# Designing a minibinder against a Williamsia MarR family regulator

## The starting design

The starting design is a 73-residue minibinder that lays its third and fourth helices against a MarR family winged helix-turn-helix transcriptional regulator from Williamsia. All structures and binding outcomes here are computational estimates, and none has been measured.

Target sequence: MEPSLGDRAADALGTLLNRQTRIGLYRSITDGLSDLGVTPATYTVISGVARYGPISAAGLAPLAGVERSVASRYAARLVEGGLVARASDPADGRSTLLSLTDDGARVTALMRHRLGEELTRRMADWPDGLADAFVAGFERFVGDC

Starting binder: SETLAEFLRKHATEEQLEEILEFAERQAGFPDGDDALELFLQRHGMEDIAEFMVEKGYTIRDFERKVKRVLAE

This is the structural model for those sequences.
């Protein structure tokens, strides 16, 4: 029995979500930012703050795929680098919330741009029209998730 | 540059290496094995090893092979 279209898509999705693929992208987009605390290891924390902030380190940890103590430690490095700020939670004065600073927003935008460049490069030698069709289909596919 | 074996010799006790090997042998065949190993390391006081794993891009299978080698020394 030949694999269905869904089976083939599941295999491709598995490859895309593979850790090696993710780490490779993180290395590419964080290159040169380690003095600010941004590395492949801390990337999910700063991107998580960008996406979900204001948020506590405890709340962020599961979203970033790291343990709570690790999220706190990485956040502290990003605070030291000037990219993340802490503020008291107005709903719970014992909690602190993480948000991007203006510099954090600029670095996050830089990394998003680098990601777009890398993805464009991966499609650069595709047959005419295939990249456009892929991106259109992909946007529709992830919108249904 | 520092190899995984060199890093493990400096940063893990023999007991920790045995724990890593046991975990890796159970989980290496699973699609989320790499992520599971990272969290295992973080949960068991081996956060520096977890960070090295991410930064260098090592897999759970790399750990399985290298921990076996280091323990055999």

On binder helix 3, Asp35 and Glu38 form salt bridges with target Arg19, while Leu39, Gln42 and Arg43 meet the target loop containing Val66 and Glu67. On helix 4, Asp48 and Glu51 pair with target Arg73 and Arg77, and Val54 and Glu55 rest against target Ala41.

Each variant carries one binder mutation and is compared with the running best, initially the starting design.

## D34N

In the presence of D34N, predicted binding appears diminished. Asp34, on helix 3, packs against target Arg19. Asparagine keeps the shape but drops the negative charge, which may matter beside an arginine even without a salt bridge. The variant has no reliable pose, so its contacts are unknown.

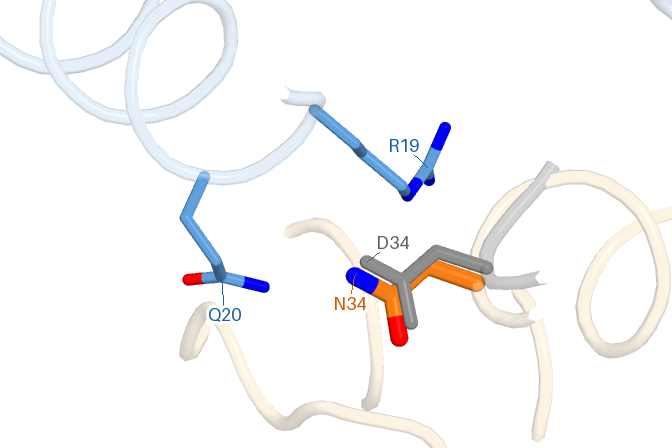
D34N near target Arg19 and Gln20, with the old side chain gray, the new one orange and target residues blue. In every panel, a dashed line is a polar contact in that particular model; some don't hold up in repeat predictions, and the text doesn't count them.

## E51Y

Of the running best and the E51Y variant, the better predicted binder is the running best. Glu51, on helix 4, forms a salt bridge with target Arg77. Neutral tyrosine cannot supply that pairing, a likely reason the variant's placement becomes uncertain.

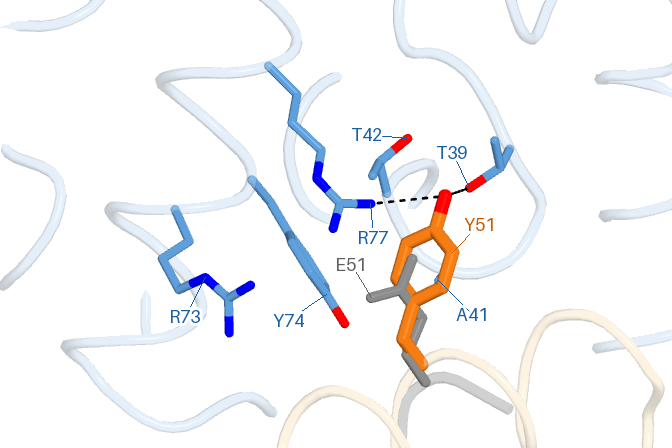
E51Y with target residues including Ala41, Arg73, Tyr74 and Arg77.

## E38Y

For predicted binding, E38Y is harmful. Glu38, on helix 3, both packs against target Arg19 and pairs with its charge. An aromatic ring can stack on arginine, but no dependable pose emerges to suggest that it compensates here.

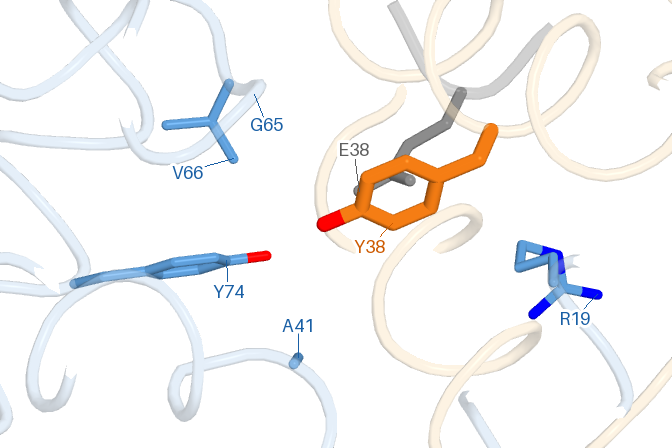
E38Y with target residues including Arg19, Gly65 and Val66.

## E51R

E51R registers as a predicted regression from the running best. It replaces the partner of target Arg77 with another positive charge, close to target Arg73 as well. Repulsion is plausible, though the model cannot place this variant with confidence.

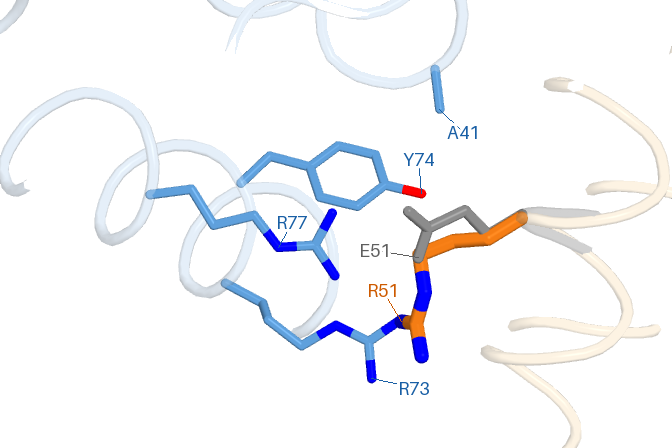
E51R laid onto the earlier design's pose, with target Ala41, Arg73, Tyr74 and Arg77.

## E38D

After E38D, the binder is expected to hold the target more loosely than the running best does. Aspartate keeps the charge but is one methylene shorter, and the pose becomes unreliable. Charge alone seems insufficient: Glu38 probably needs its length to reach and pack against target Arg19.

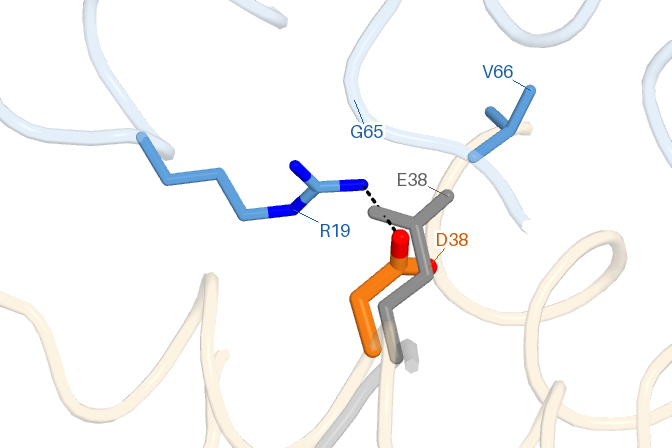
E38D beside target Arg19, Gly65 and Val66.

## E47K

With E47K, modelled binding appears diminished. Glu47, on helix 4, packs against target Val70. Lysine could offer similar packing, so that contact does not explain the loss, and no trustworthy pose is available. A positive charge near target Arg73 may be responsible.

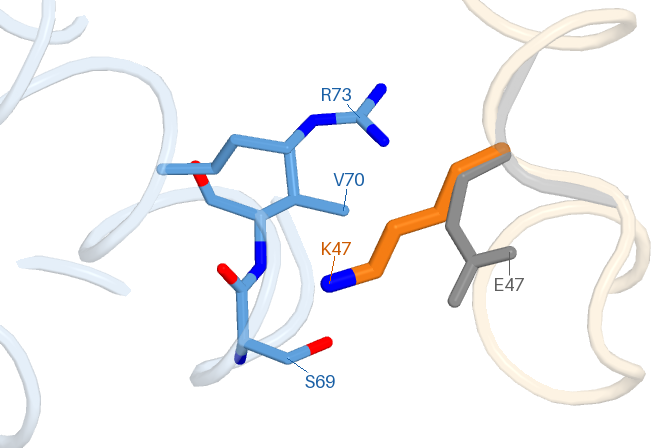
E47K laid onto the earlier design's pose, with target Ser69, Val70 and Arg73.

## E51K

Between the running best and the E51K variant, the prediction favors the running best. Lysine, too, leaves the binding mode unresolved. Tyrosine, arginine and lysine all remove the acid facing target Arg77, so losing that salt bridge is the simplest shared explanation.

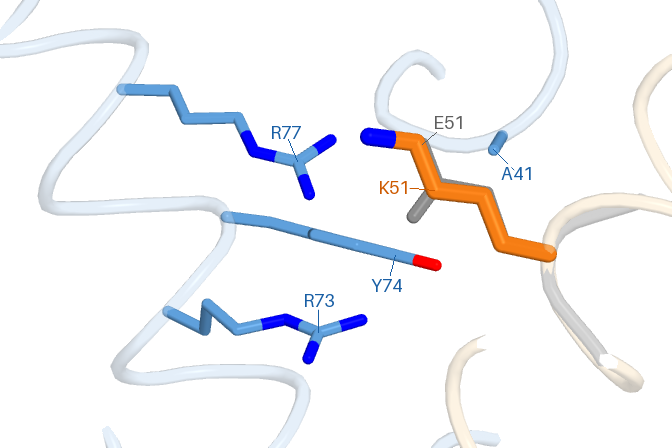
E51K laid onto the earlier design's pose, with target Ala41, Arg73, Tyr74 and Arg77.

## V54Q

V54Q is computed to harm binding. Val54, on helix 4, makes a nonpolar contact with target Ala41. Glutamine is longer and ends in a polar amide, which probably suits this hydrophobic spot poorly. Its own contacts cannot be assigned.

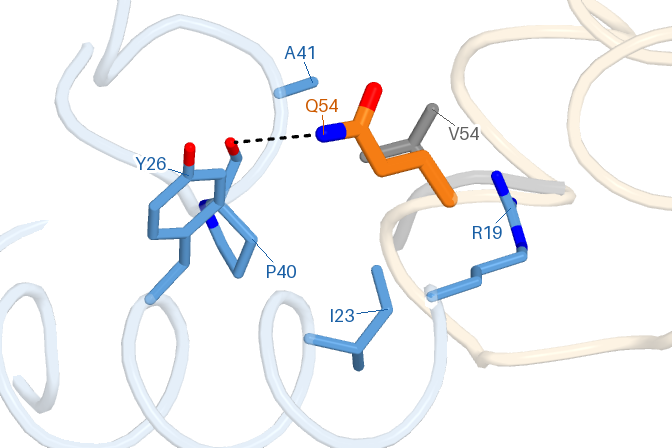
V54Q with target residues including Ile23, Pro40 and Ala41.

## L39I

L39I marks a predicted step back from the running best. Leu39, on helix 3, packs against target Val66. Isoleucine is similarly hydrophobic but branches closer to the backbone, and it yields no convincing pose. Side-chain shape may therefore matter here.

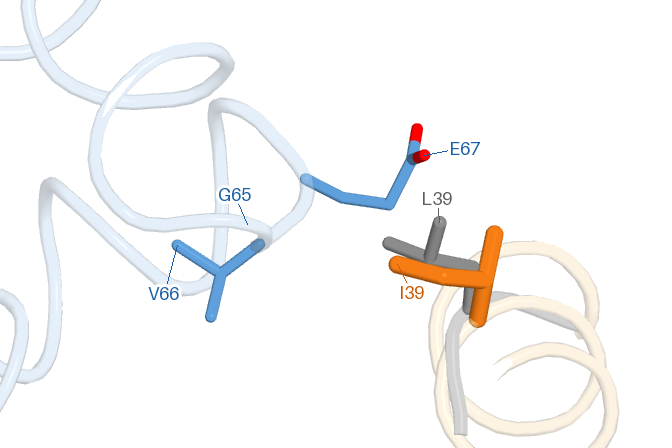
L39I beside target Gly65, Val66 and Glu67.

## E38W

After E38W, the modelled hold on the target is looser than that of the running best. Tryptophan gives up the salt bridge to target Arg19, and the docking is uncertain. Neither aromatic residue nor the shorter acid matches glutamate, suggesting a need for both charge and reach.

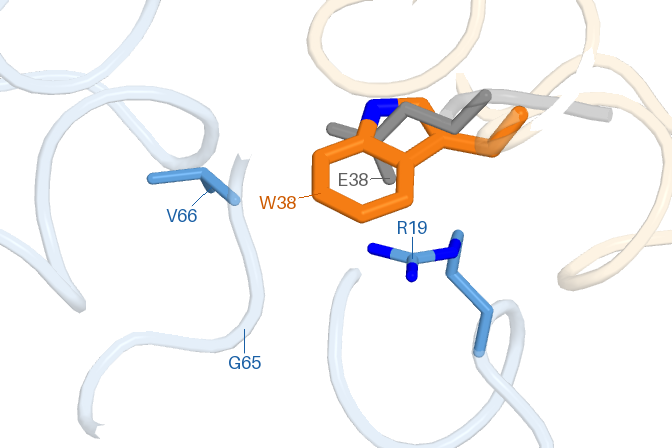
E38W beside target Arg19, Gly65 and Val66.

## D34S

In the presence of D34S, computed binding appears reduced. Serine offers target Arg19 less packing surface and no charge, and the complex is not confidently modelled. Since the similarly sized asparagine also does worse than aspartate, charge is the likelier common cause. The starting design remains the running best.

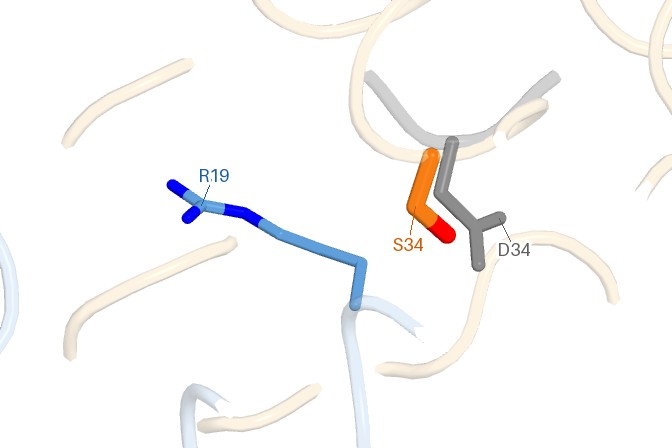
D34S beside target Arg19.

## G57M

Of the running best and the G57M variant, the better predicted binder is the variant. Gly57, in the loop after helix 4, only grazes target Gln20, Ile23 and Arg27. Met57 packs against all three and Gly24, and its backbone hydrogen-bonds to Gln20. A flexible, nonpolar side chain seems to cover helical surface that glycine leaves bare.

Nearby, binder Val54 gains contact with target Ile23, while binder Glu55 loses its backbone hydrogen bond to Arg27 and its packing on Ala41. G57M is carried forward.

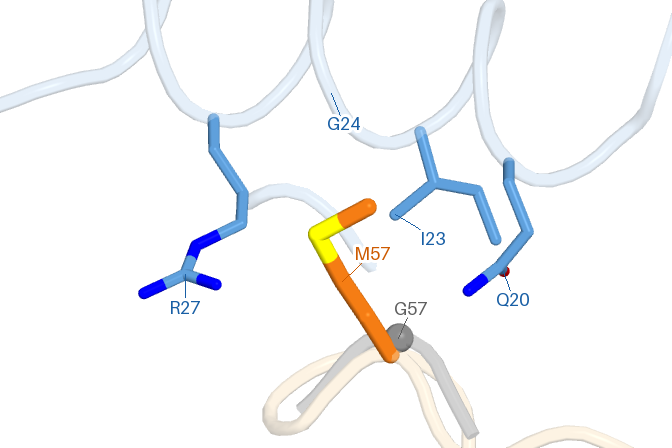
G57M with target Gln20, Ile23, Gly24 and Arg27.

## D48R

For predicted binding, D48R is severely harmful. Asp48, on helix 4, forms a salt bridge with target Arg73. The mutation replaces that pair with two arginines, which probably repel, and no reliable pose remains.

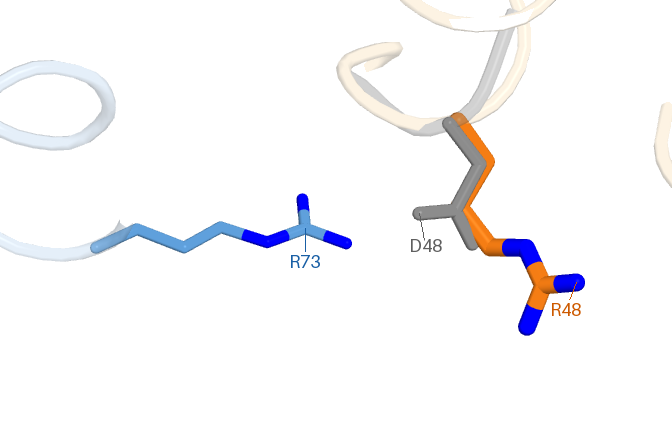
D48R laid onto the earlier design's pose, with target Arg73.

## A36E

A36E registers as a predicted improvement on the running best. Neither alanine nor glutamate at this helix 3 position touches the target consistently, although binder Glu55 regains its backbone hydrogen bond to target Arg27. Direct contacts do not explain the gain. Extra negative charge may suit the arginine-rich site, or the binder may settle differently. A36E joins G57M in the running best.

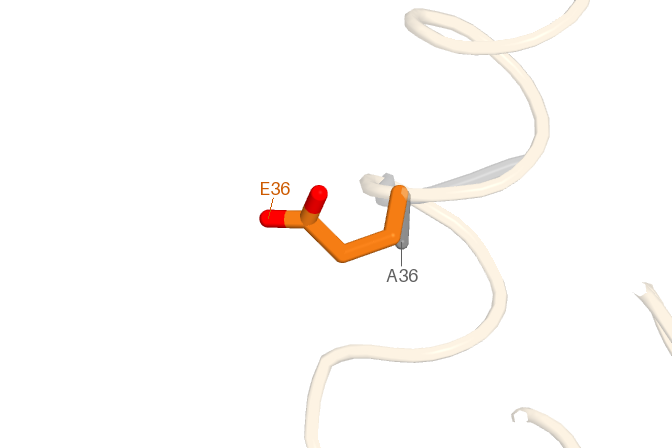
A36E, with no target residue close enough to be drawn.

## L39K

After L39K, the binder is expected to hold the target far more loosely than the running best does. Lysine puts a charge where leucine packs against target Val66, and the placement is unresolved. Together with L39I, this suggests that the position needs both hydrophobicity and leucine's shape.

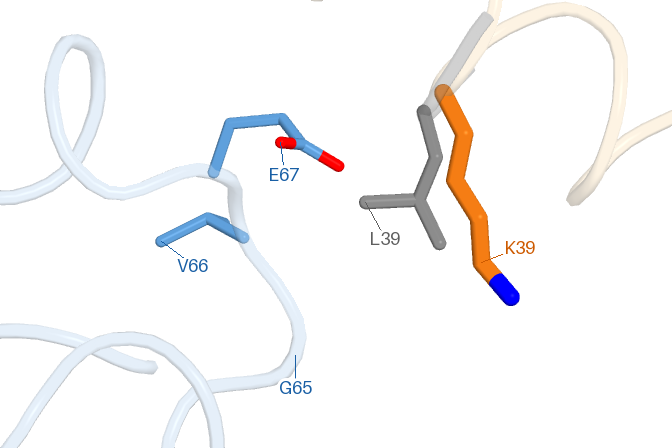
L39K beside target Gly65, Val66 and Glu67.

## D35Y

With D35Y, predicted binding appears greatly diminished. Asp35, on helix 3, forms salt bridges with target Arg19 and Arg22. Tyr35 instead packs against Arg19 and Gly65 and hydrogen-bonds to the Gly65 backbone.

Meanwhile, binder Asp34 and Glu38 stop packing on target Arg19, and binder Leu39 loses target Val66. The new contacts apparently cannot repay the lost salt bridges and the disturbed neighbors.

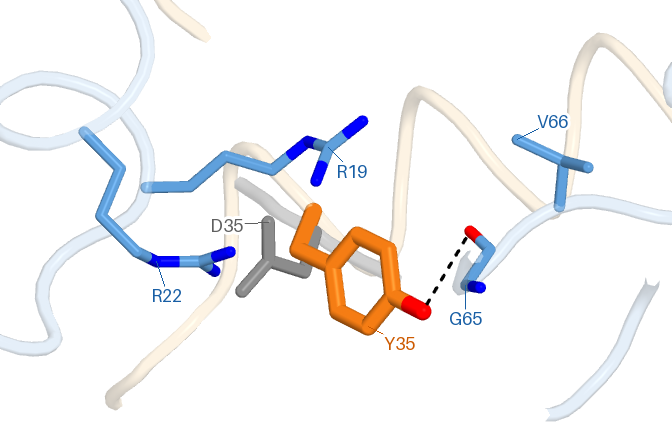
D35Y with target Arg19, Arg22, Gly65 and Val66.

## R43N

Between the running best and the R43N variant, the prediction favors the running best by a wide margin. Arg43, on helix 3, packs against target Glu67 and forms a salt bridge with it. Short, neutral asparagine probably replaces neither interaction, and the variant has no dependable pose.

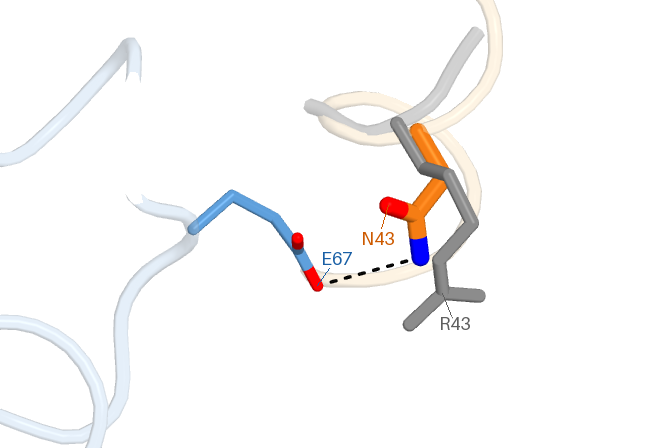
R43N beside target Glu67.

## E55M

For predicted binding, E55M is beneficial. Glu55, on helix 4, hydrogen-bonds to target Thr39 and, through its backbone, to Arg27. Met55 keeps the backbone bond and exchanges the other for packing against Thr39, Pro40 and Ala41. This largely nonpolar loop seems to prefer hydrophobic cover to a charged side chain. E55M is carried forward.

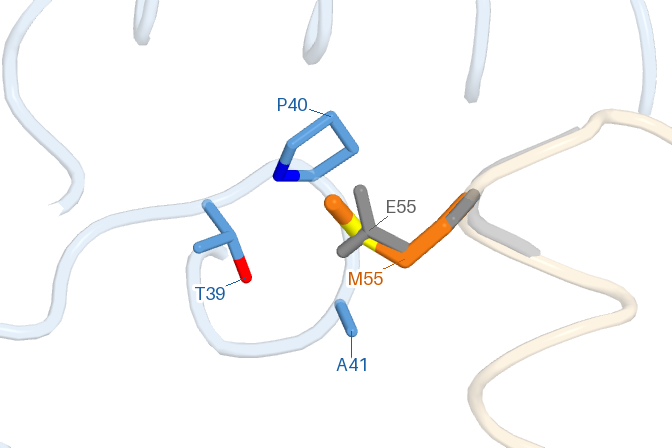
E55M with target Thr39, Pro40 and Ala41.

## The resulting design

The overall best combines G57M, A36E and E55M. It is predicted to bind far better than the starting design, and its interface is confidently modelled.

Final binder: SETLAEFLRKHATEEQLEEILEFAERQAGFPDGDDELELFLQRHGMEDIAEFMVMKMYTIRDFERKVKRVLAE

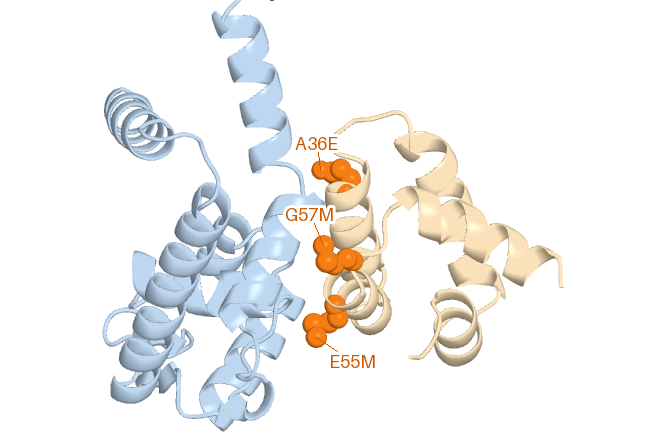
The whole final complex, with the target pale blue, the binder pale orange and side chains that differ from the start as orange spheres.

## What this target wants from a binder

The predictions favor acids facing the target's arginines. Binder Asp34, Asp35 and Glu38 gather around target Arg19, with Asp35 also pairing with Arg22, and binder Glu51 pairs with Arg77. Glu47 and Asp48 each fare better than the positive residue tried in their place, although the Asp48 salt bridge is absent from the final model. Glu36 is also favored, without a direct contact.

At the target's Val66 and Glu67, the predictions favor Leu39 for packing and Arg43 for its opposite charge. Binder Gln42 also contacts both but is untested. Nonpolar side chains suit the remaining patch: Val54 against target Ile23, Pro40 and Ala41, Met55 along Thr39 to Ala41, and Met57 against Gln20, Ile23, Gly24 and Arg27.

The predictions disfavor positive charges near target Arg73 and Arg77, aromatics in place of salt-bridging acids, neutral residues at binder positions 34 and 43, and polar ones at 39 and 54. Even the conservative E38D and L39I lower predicted binding, so length and shape appear to matter alongside charge and polarity.